This site asks a binder to handle two kinds of chemistry at once. A helix presents polar and greasy side chains side by side, while a neighbouring strand offers backbone groups that need hydrogen-bond partners once water is displaced. Acidic loops border both. The target is a MADS-box domain-containing protein from Pleosporales, possibly just one domain of it, and the binder is an antibody Fv.

Target sequence: MTPTSRQALPHTRSRRAANNNFQKLTKTLHQKLTKLCLEYDTQVYFLAYRNGRFSGFVSANEAGQPWLPPGQETLVGLTHY

Starting antibody: VH: QVQLVQSGAEVKKPGSSVKVSCKASGGTSRIKAVSWVRQAPGQGLEWMGWIGMKGGRVNYAQKFQGRVIITADESSNTAYMELNSLKSEDTAVYYCAKIFIFFILSDGITYFELFLIWGQGTMVTVSS VL: DIVLTQTPLSLPVSLGDQASISCRSSQSLVLSNGESFLHWYLQKPGQSPKLLIYKASNLVSGVPDRFSGSGSGTDFTLKISRVEAEDLGVYFCSQSTNNFETTFGAGTKLELK

Structure prediction before any mutation:
């Protein structure tokens, strides 16, 4: 008999549900990002940080390697004017 | 629209080499990466390798390592595949394909390839 | 090395039939992001292959919605709800990851009875 498993660590079940929802949303996002890259010739760098882990989706550059966006200093320069 | 136009059919003897070209034309966009795939008569598809058009980074299928050389000329928007030490079983249609590479960042970096636009194919016949 | 096994190798149909093509992978194709990296191509007679479906279930733009892909891990299916003449040809499944070389199934020939 496992009464603890039935009442089931409410925070653990809530964390598992949230992780499942995050994974579903991430999968949908990757599908849309793939479509942007395929259909609209778009370079994408998507990076998320959650629960101490990085995850992301990155398109390829002209050398077949991960495309890197401009650095922060360059991006700040683009917002002038 | 971008089209991939390959060089013409070739007849070769065993032990020789063949070099097939693949030129992107018909559009203003430059292609970024090209893969080579062959198909023996009545058979399925066999991946040979790919190259990034800028910088020339190459990835070869293990079966062809040491026999295939894939190169690119970014200025002419042309990729090349050379297969050495030809045998009769190398008789096939050789395709180039424009590929898209995507990277998944998780516990590392994973990538995958999609073969979107294919050339018309080049028949290479190896006979004694 | 990942082996993709397609069944059937030949699928005779009448126009308007439903068609179902199977691809089984010798190893799981699920990556850490939960996606399965299994793709489907159609090679019509006398033509080069064309991508139809990527990552198991995503239709390429312009592919008719009578096509669908399903499955995850090791077992994948391509379905055509109502076969049309333009759908005839050879269907290949393919996998592509950085852990394994790109491979193709042997193909399934969709042909008229």
């Amino acid at each position: 008999m496992t009464p603890t498993s039935r009442q089931a660590l409410p925070h653990t079940r809530s964390r598992r549900a949230a992780n499942n929802n995050f994974q579903k949303l991430t999968k949908t996002l990757h599908q849309k990002l793939t479509k942007l890259c395929l259909e609209y010739d778009t370079q994408v760098y998507f990076l998320a940080y959650r629960n101490g882990r990085f995850s992301g989706f990155v398109s390829a550059n002209e050398a077949g390697q991960p495309w890197l966006p401009p650095g922060q200093e360059t991006l700040v320069g683009l917002t002038h004017y | 629209q971008v089209q991939l136009v390959q060089s013409g059919a070739e007849v070769k003897k065993p032990g020789s080499s063949v070099k097939v070209s693949c030129k992107a034309s018909g559009g203003t966009s430059r292609i970024k990466a090209v893969s080579w795939v062959r198909q023996a008569p009545g058979q399925g598809l066999e991946w040979m390798g790919w190259i990034g058009m800028k910088g020339g980074r190459v990835n070869y299928a293990q079966k062809f390592q040491g026999r295939v050389i894939i190169t690119a000329d970014e200025s002419s928007n042309t990729a090349y595949m050379e297969l050495n030490s030809l045998k009769s079983e190398d008789t096939a249609v050789y395709y180039c394909a424009k590929i898209f590479i995507f990277f998944i960042l998780s516990d590392g970096i994973t990538y995958f390839e999609l073969f979107l636009i294919w050339g018309q194919g080049t028949m290479v016949t190896v006979s004694s | 090395d990942i082996v993709l096994t397609q069944t059937p190798l030949s699928l005779p149909v009448s126009l308007g039939d439903q068609a179902s093509i199977s691809c089984r992978s010798s190893q799981s194709l699920v990556l850490s992001n939960g996606e399965s990296f299994l793709h489907w191509y159609l090679q019509k007679p006398g033509q080069s292959p064309k991508l139809l479906i990527y990552k198991a279930s995503n239709l390429v733009s312009g592919v008719p919605d009578r096509f669908s892909g399903s499955g995850s891990g090791t077992d994948f299916t391509l379905k055509i709800s109502r076969v049309e003449a333009e759908d005839l040809g050879v269907y290949f499944c393919s996998q592509s990851t950085n852990n394994f070389e790109t491979t193709f199934g042997a193909g399934t020939k969709l042909e008229l009875k």

All structures here are computed, and every reported effect on binding is a computational prediction rather than an experimental measurement. Antibody residues carry H: for the heavy chain or L: for the light, numbered sequentially along each chain; residues without a prefix are the target's.

At the outset, CDR-H3 runs along the target strand, making backbone hydrogen bonds to Gly56, Val58 and Ala60, while the light chain meets the helix. Each design is compared with the reference, the top-scoring antibody up to that point.

## Design 1: L:Gly34

With alanine in place of L:Gly34, in CDR-L1, the design scores level with the reference. Both residues merely graze Lys27 on the helix, so the added methyl group appears to find little to do.

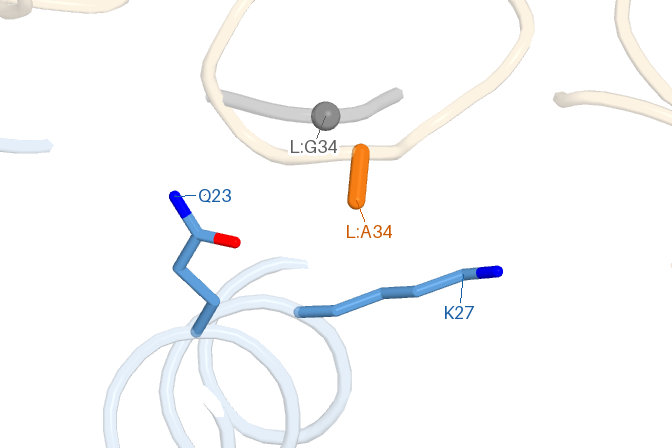
Alanine in place of L:Gly34 near Gln23 and Lys27, with the old side chain gray, the new one orange and target residues blue. Here and below, any dashes link polar atoms that lie close in one sampled model; the discussion ignores those that don't recur across predictions.

## Design 2: H:Phe103

Leucine in place of H:Phe103, in CDR-H3, makes a poorer predicted binder. The phenyl ring lies across Val58, Ser59, Ala60, Gln65 and Pro66. Leucine keeps the backbone hydrogen bond to Val58, but its side chain reaches only Val58 and Pro66. Being greasy seems insufficient without the breadth to cover this surface.

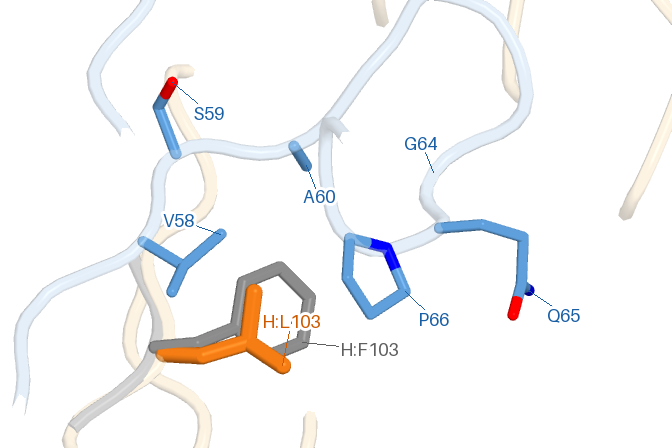
Leucine in place of H:Phe103, with Val58, Ala60, Gln65 and Pro66.

## Design 3: H:Phe102

Tyrosine in place of H:Phe102 leaves predicted binding about the same. This CDR-H3 phenylalanine spans helix and strand, touching Thr34, Cys37, Leu38 and Phe57. Tyrosine retains only Phe57, and H:Ile104 loses its contacts too. The contacts do not explain why these losses cost so little.

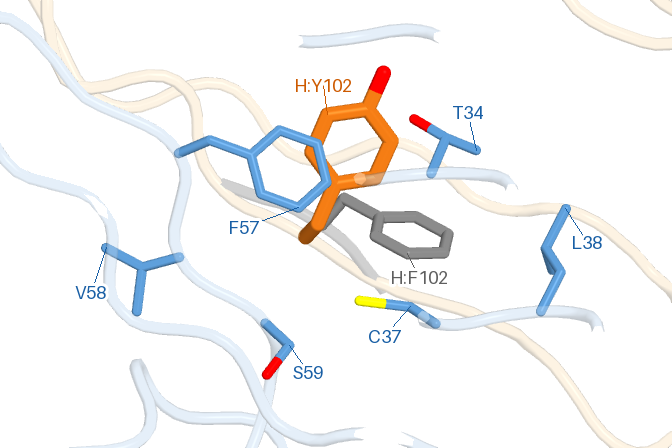
Tyrosine in place of H:Phe102, among Thr34, Cys37, Leu38 and Phe57.

## Design 4: H:Lys32

The design with serine in place of H:Lys32, in CDR-H1, scores much like the reference. Lysine rests against Glu62, whereas serine only skims the loop from Asn61 to Gly64. A positive charge near an acid looks useful, but exposed pairings often contribute little because water competes for both partners.

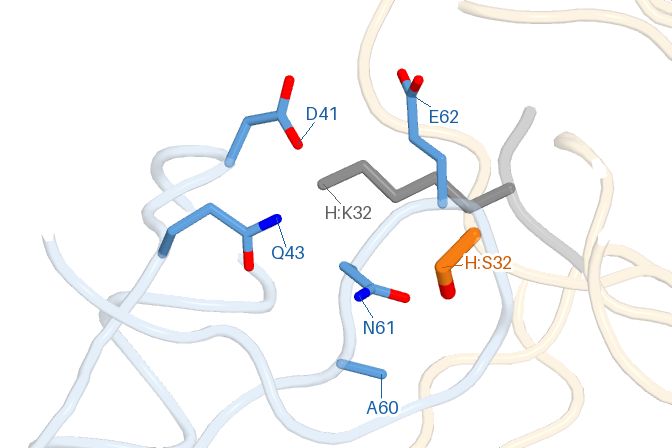
Serine in place of H:Lys32, near Asp41, Gln43 and Glu62.

## Design 5: H:Leu105

With glycine in place of H:Leu105, the antibody is predicted to bind far more weakly. The backbone hydrogen bond to Gly56 survives, but the side-chain contacts with Gly56 and Val58 vanish, and H:Ile104 leaves His30. Glycine probably both uncovers the strand and makes this stretch of CDR-H3 more flexible, and so costlier to hold still.

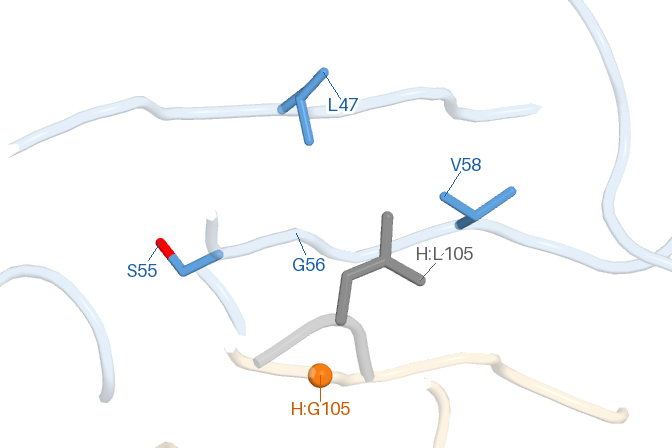
Glycine in place of H:Leu105, beside Ser55, Gly56 and Val58.

## Design 6: H:Phe103

Aspartate in place of H:Phe103 scores below the reference. Of the original contacts, only the backbone bond to Val58 remains, and neighbouring H:Phe102 and H:Ile104 lose contacts as well. New hydrogen bonds elsewhere, to Ala63 and Glu39, do not make up the difference. A short, charged group is likely a poor cover for a patch containing valine, alanine and proline.

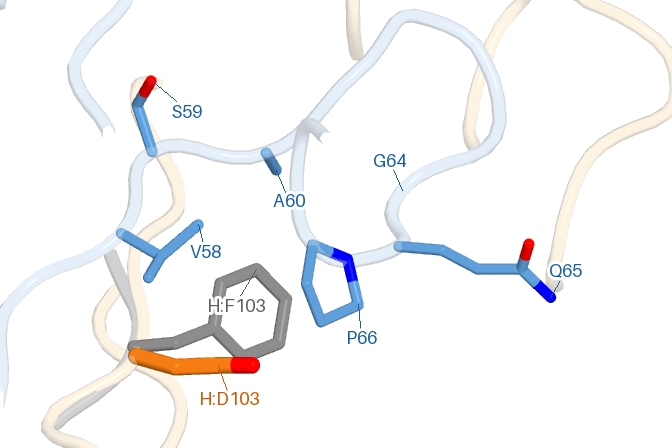
Aspartate in place of H:Phe103, with Val58, Ala60 and Pro66.

## Design 7: H:Ser106

Putting tyrosine in place of H:Ser106 makes no real difference to predicted binding. Serine sits at the fringe of Phe54 and Ser55; tyrosine settles against Ser55, and H:Phe112 gains contact with Phe57. Added contact at this end of the strand does not necessarily bring added benefit.

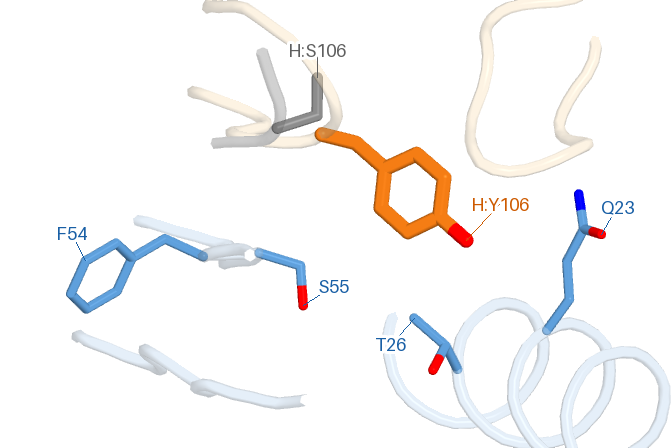
Tyrosine in place of H:Ser106, near Phe54 and Ser55.

## Design 8: H:Phe103

With tyrosine in place of H:Phe103, the antibody is predicted to bind more tightly. The ring still covers Val58, Ala60, Gln65 and Pro66, though no longer Ser59, and the backbone bond to Val58 holds. A new hydrogen bond reaches the backbone of Gly64, presumably from the hydroxyl. The gain plausibly comes from adding a polar anchor while keeping the broad ring. This design becomes the reference.

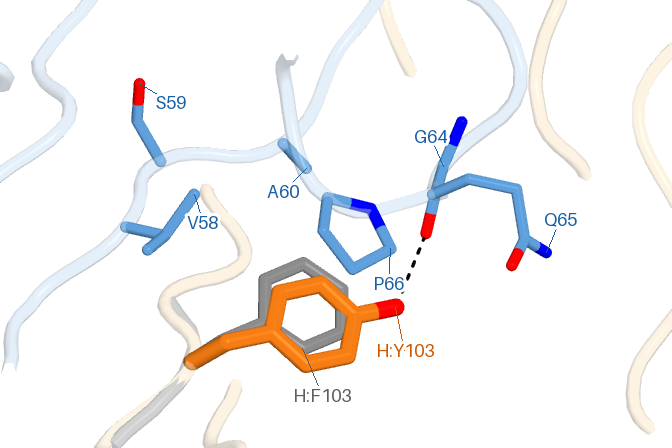
Tyrosine in place of H:Phe103, with Val58, Ala60, Gly64, Gln65 and Pro66.

## Design 9: H:Ile101

Proline in place of H:Ile101, in CDR-H3, yields a much poorer predicted binder. Both residues touch Ala60, but only isoleucine forms a backbone hydrogen bond with it. Proline has no amide hydrogen to donate and restricts the backbone's shape, which probably disrupts the pairing with the strand. H:Tyr103 also loses side-chain contact with Val58, and L:Glu35 parts from His30.

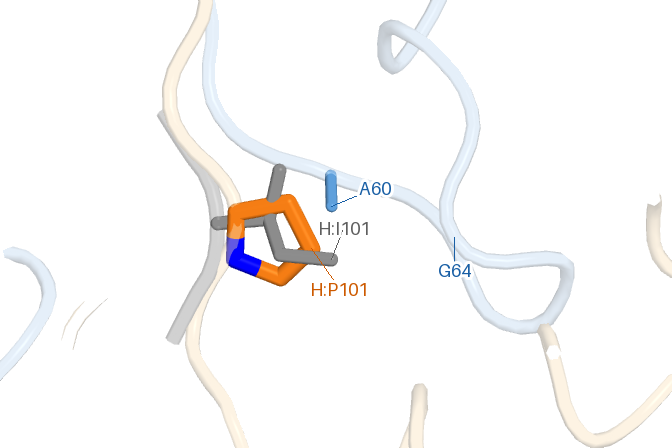
Proline in place of H:Ile101, beside Ala60 and Gly64.

## Design 10: L:Ser61

Lysine in place of L:Ser61, in CDR-L2, scores on a par with the reference. The longer side chain turns a glancing approach to Glu39 into firm contact, but no salt bridge forms, and L:Glu35 lets go of His30. Bringing opposite charges together does not guarantee a gain.

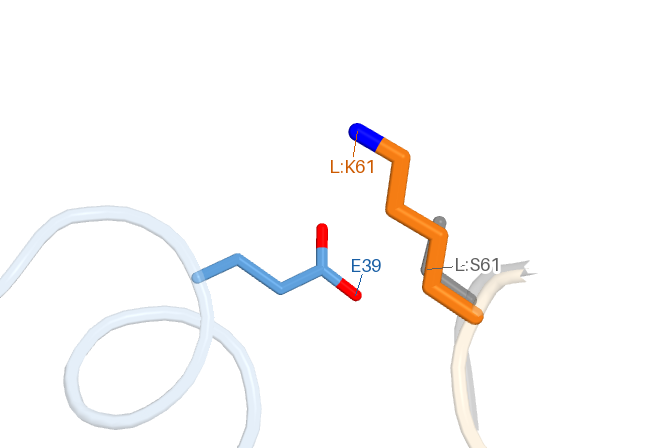
Lysine in place of L:Ser61, next to Glu39.

## Design 11: H:Tyr103

The design with histidine in place of H:Tyr103 scores far below the reference. Histidine keeps the backbone bond to Val58 and touches Val58, Gln65 and Pro66, but loses both the Ala60 contact and the hydrogen bond to Gly64. Its smaller, more polar ring apparently cannot span the patch. Like leucine and aspartate here, it misses Ala60, which phenylalanine and tyrosine both reach.

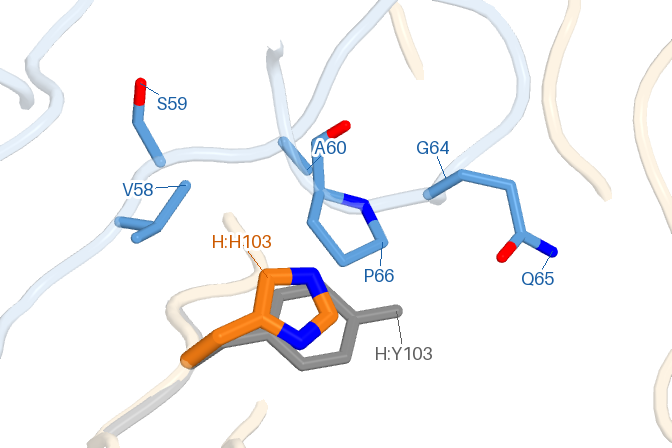
Histidine in place of H:Tyr103, with Val58, Ala60, Gly64, Gln65 and Pro66.

## Design 12: H:Phe100

With proline in place of H:Phe100, the antibody is predicted to bind more weakly. Either residue touches Leu38, so the local contacts do not explain the drop. Elsewhere H:Ile104 leaves Phe57 and L:Glu35 leaves His30, while contacts appear at Gly64 and Glu39. Proline may reshape the base of CDR-H3, or simply cover Leu38 less well.

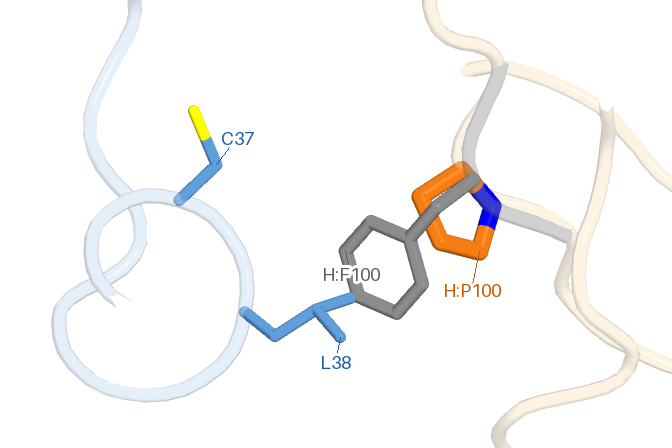
Proline in place of H:Phe100, near Cys37 and Leu38.

## Design 13: H:Ile104

Leucine in place of H:Ile104 is about as good a predicted binder as the reference. Isoleucine touches His30 and Phe57, while leucine keeps only Phe57, and L:Glu35 also loses His30. This suggests that either branched hydrophobe serves against Phe57, and that these His30 contacts matter little.

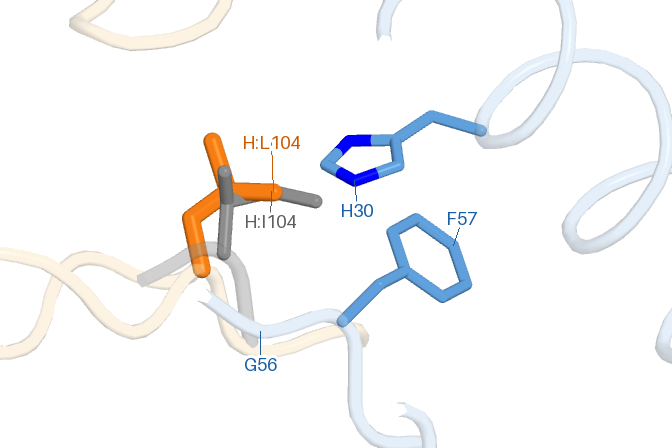
Leucine in place of H:Ile104, with His30 and Phe57.

## Design 14: H:Ser29

Predicted binding is essentially unchanged with leucine in place of H:Ser29, in CDR-H1. A hydrogen bond to Asp41 gives way to simple contact with it, while H:Arg30 gains a salt bridge to Glu62. The changes may offset each other, or each may be worth little.

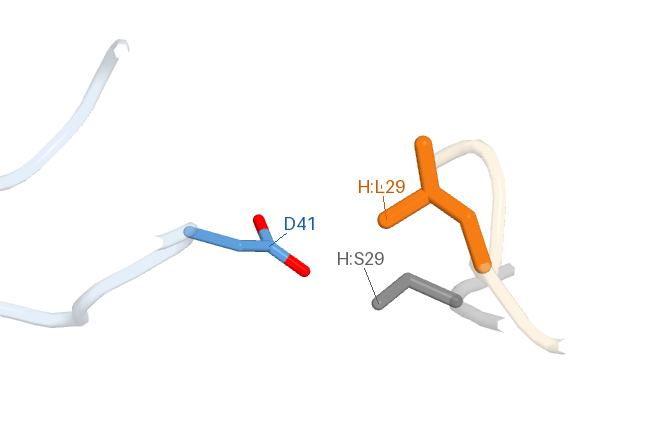
Leucine in place of H:Ser29, next to Asp41.

## Design 15: H:Arg30

Glycine in place of H:Arg30 scores about the same as the reference. Arginine only brushes Glu62, and glycine has no lasting contact with the target. Losing this whole CDR-H1 side chain is tolerated, probably because it was so little engaged.

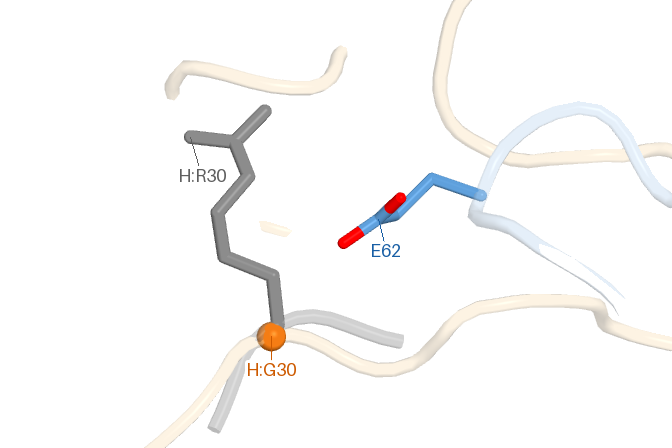
Glycine in place of H:Arg30, near Glu62.

## Design 16: H:Ser29

With tyrosine in place of H:Ser29, the design scores neither above nor below the reference by any clear margin. The ring lies against Asp41, and serine's hydrogen bond is lost. Since leucine gives the same outcome, this position appears indifferent to both size and that bond.

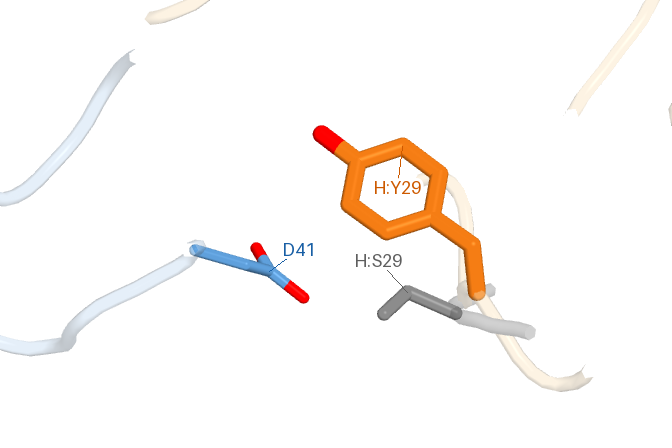
Tyrosine in place of H:Ser29, next to Asp41.

## Design 17: H:Leu105

Isoleucine in place of H:Leu105 makes a better predicted binder. In the current reference, leucine touches Ser55 and Gly56. Isoleucine keeps these contacts and the backbone bond to Gly56, and also reaches Phe54. Its branch next to the backbone favors an extended conformation, which may steady the strand pairing where glycine would loosen it. The mutation is carried forward with H:Tyr103 as the new reference.

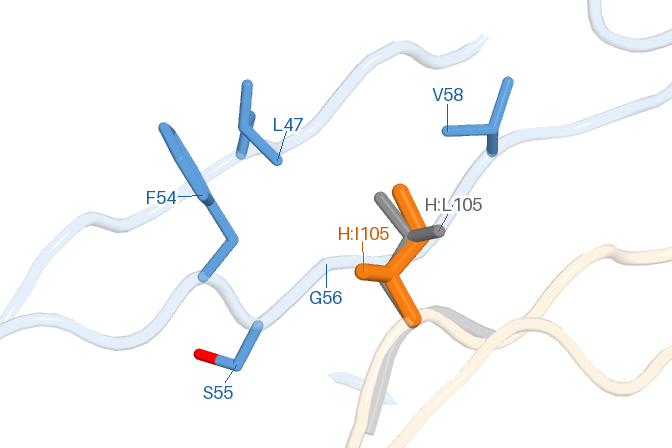
Isoleucine in place of H:Leu105, with Phe54, Ser55, Gly56 and Val58.

## Design 18: H:Ala33

The design with leucine in place of H:Ala33, in CDR-H1, scores above the reference. Alanine makes no lasting target contact, and leucine only just reaches Ala60, Asn61 and Gly64. Elsewhere H:Lys98 gains a salt bridge to Asp41 and the light chain gains contacts with Gln23 and His30, while some heavy-chain contacts with Leu38, Val58 and Asn61 lapse. The benefit may be indirect, through repositioned loops, but the contacts do not settle this. The mutation is kept.

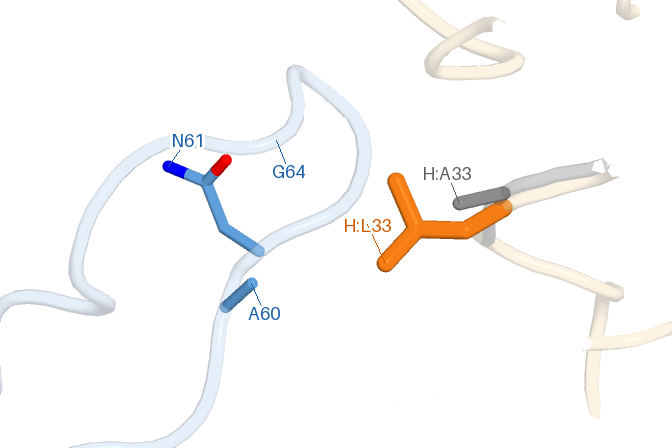
Leucine in place of H:Ala33, near Ala60, Asn61 and Gly64.

## The resulting antibody

The best design overall combines H:Leu33, H:Tyr103 and H:Ile105. It is predicted to bind far more tightly than the starting antibody, and its interface is modelled with confidence.

Final sequence: VH: QVQLVQSGAEVKKPGSSVKVSCKASGGTSRIKLVSWVRQAPGQGLEWMGWIGMKGGRVNYAQKFQGRVIITADESSNTAYMELNSLKSEDTAVYYCAKIFIFYIISDGITYFELFLIWGQGTMVTVSS VL: DIVLTQTPLSLPVSLGDQASISCRSSQSLVLSNGESFLHWYLQKPGQSPKLLIYKASNLVSGVPDRFSGSGSGTDFTLKISRVEAEDLGVYFCSQSTNNFETTFGAGTKLELK

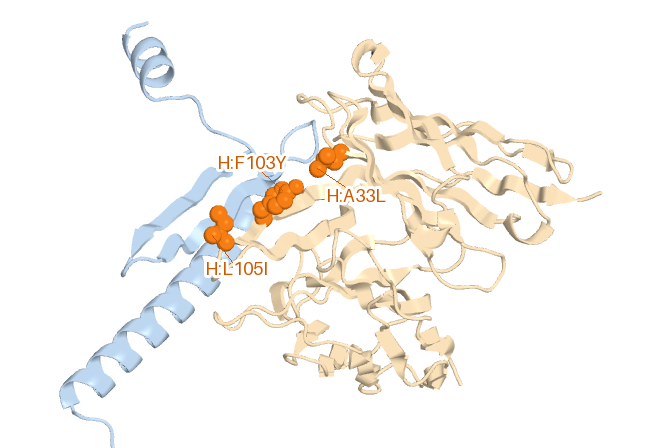
The whole final complex, with the target pale blue, the binder pale orange and side chains that differ from the start as orange spheres.

## What this target wants

The predictions favor a CDR-H3 that pairs with the target strand, with backbone hydrogen bonds from H:Ile101 to Ala60, H:Tyr103 to Val58 and H:Ile105 to Gly56. The side chains on that backbone matter as well. Position H:103 needs a broad aromatic ring over Ala60, Gln65 and Pro66, preferably tyrosine, which also bonds to Gly64. Position H:105 needs a hydrophobic side chain, with isoleucine ahead of leucine.

Toward the helix, the models favor keeping H:Phe100 against Leu38, and accept phenylalanine or tyrosine at H:102 and isoleucine or leucine at H:104 against Phe57. Leucine is preferred to alanine at H:33, despite little direct contact.

The mutations to avoid, on these predictions, are proline at H:100 or H:101, glycine at H:105, and smaller or charged residues at H:103. Those tried around the rim, at H:29, H:30, H:32, H:106, L:34 and L:61, change little. The predictions chiefly reward an intact strand pairing, covered by side chains of the right shape.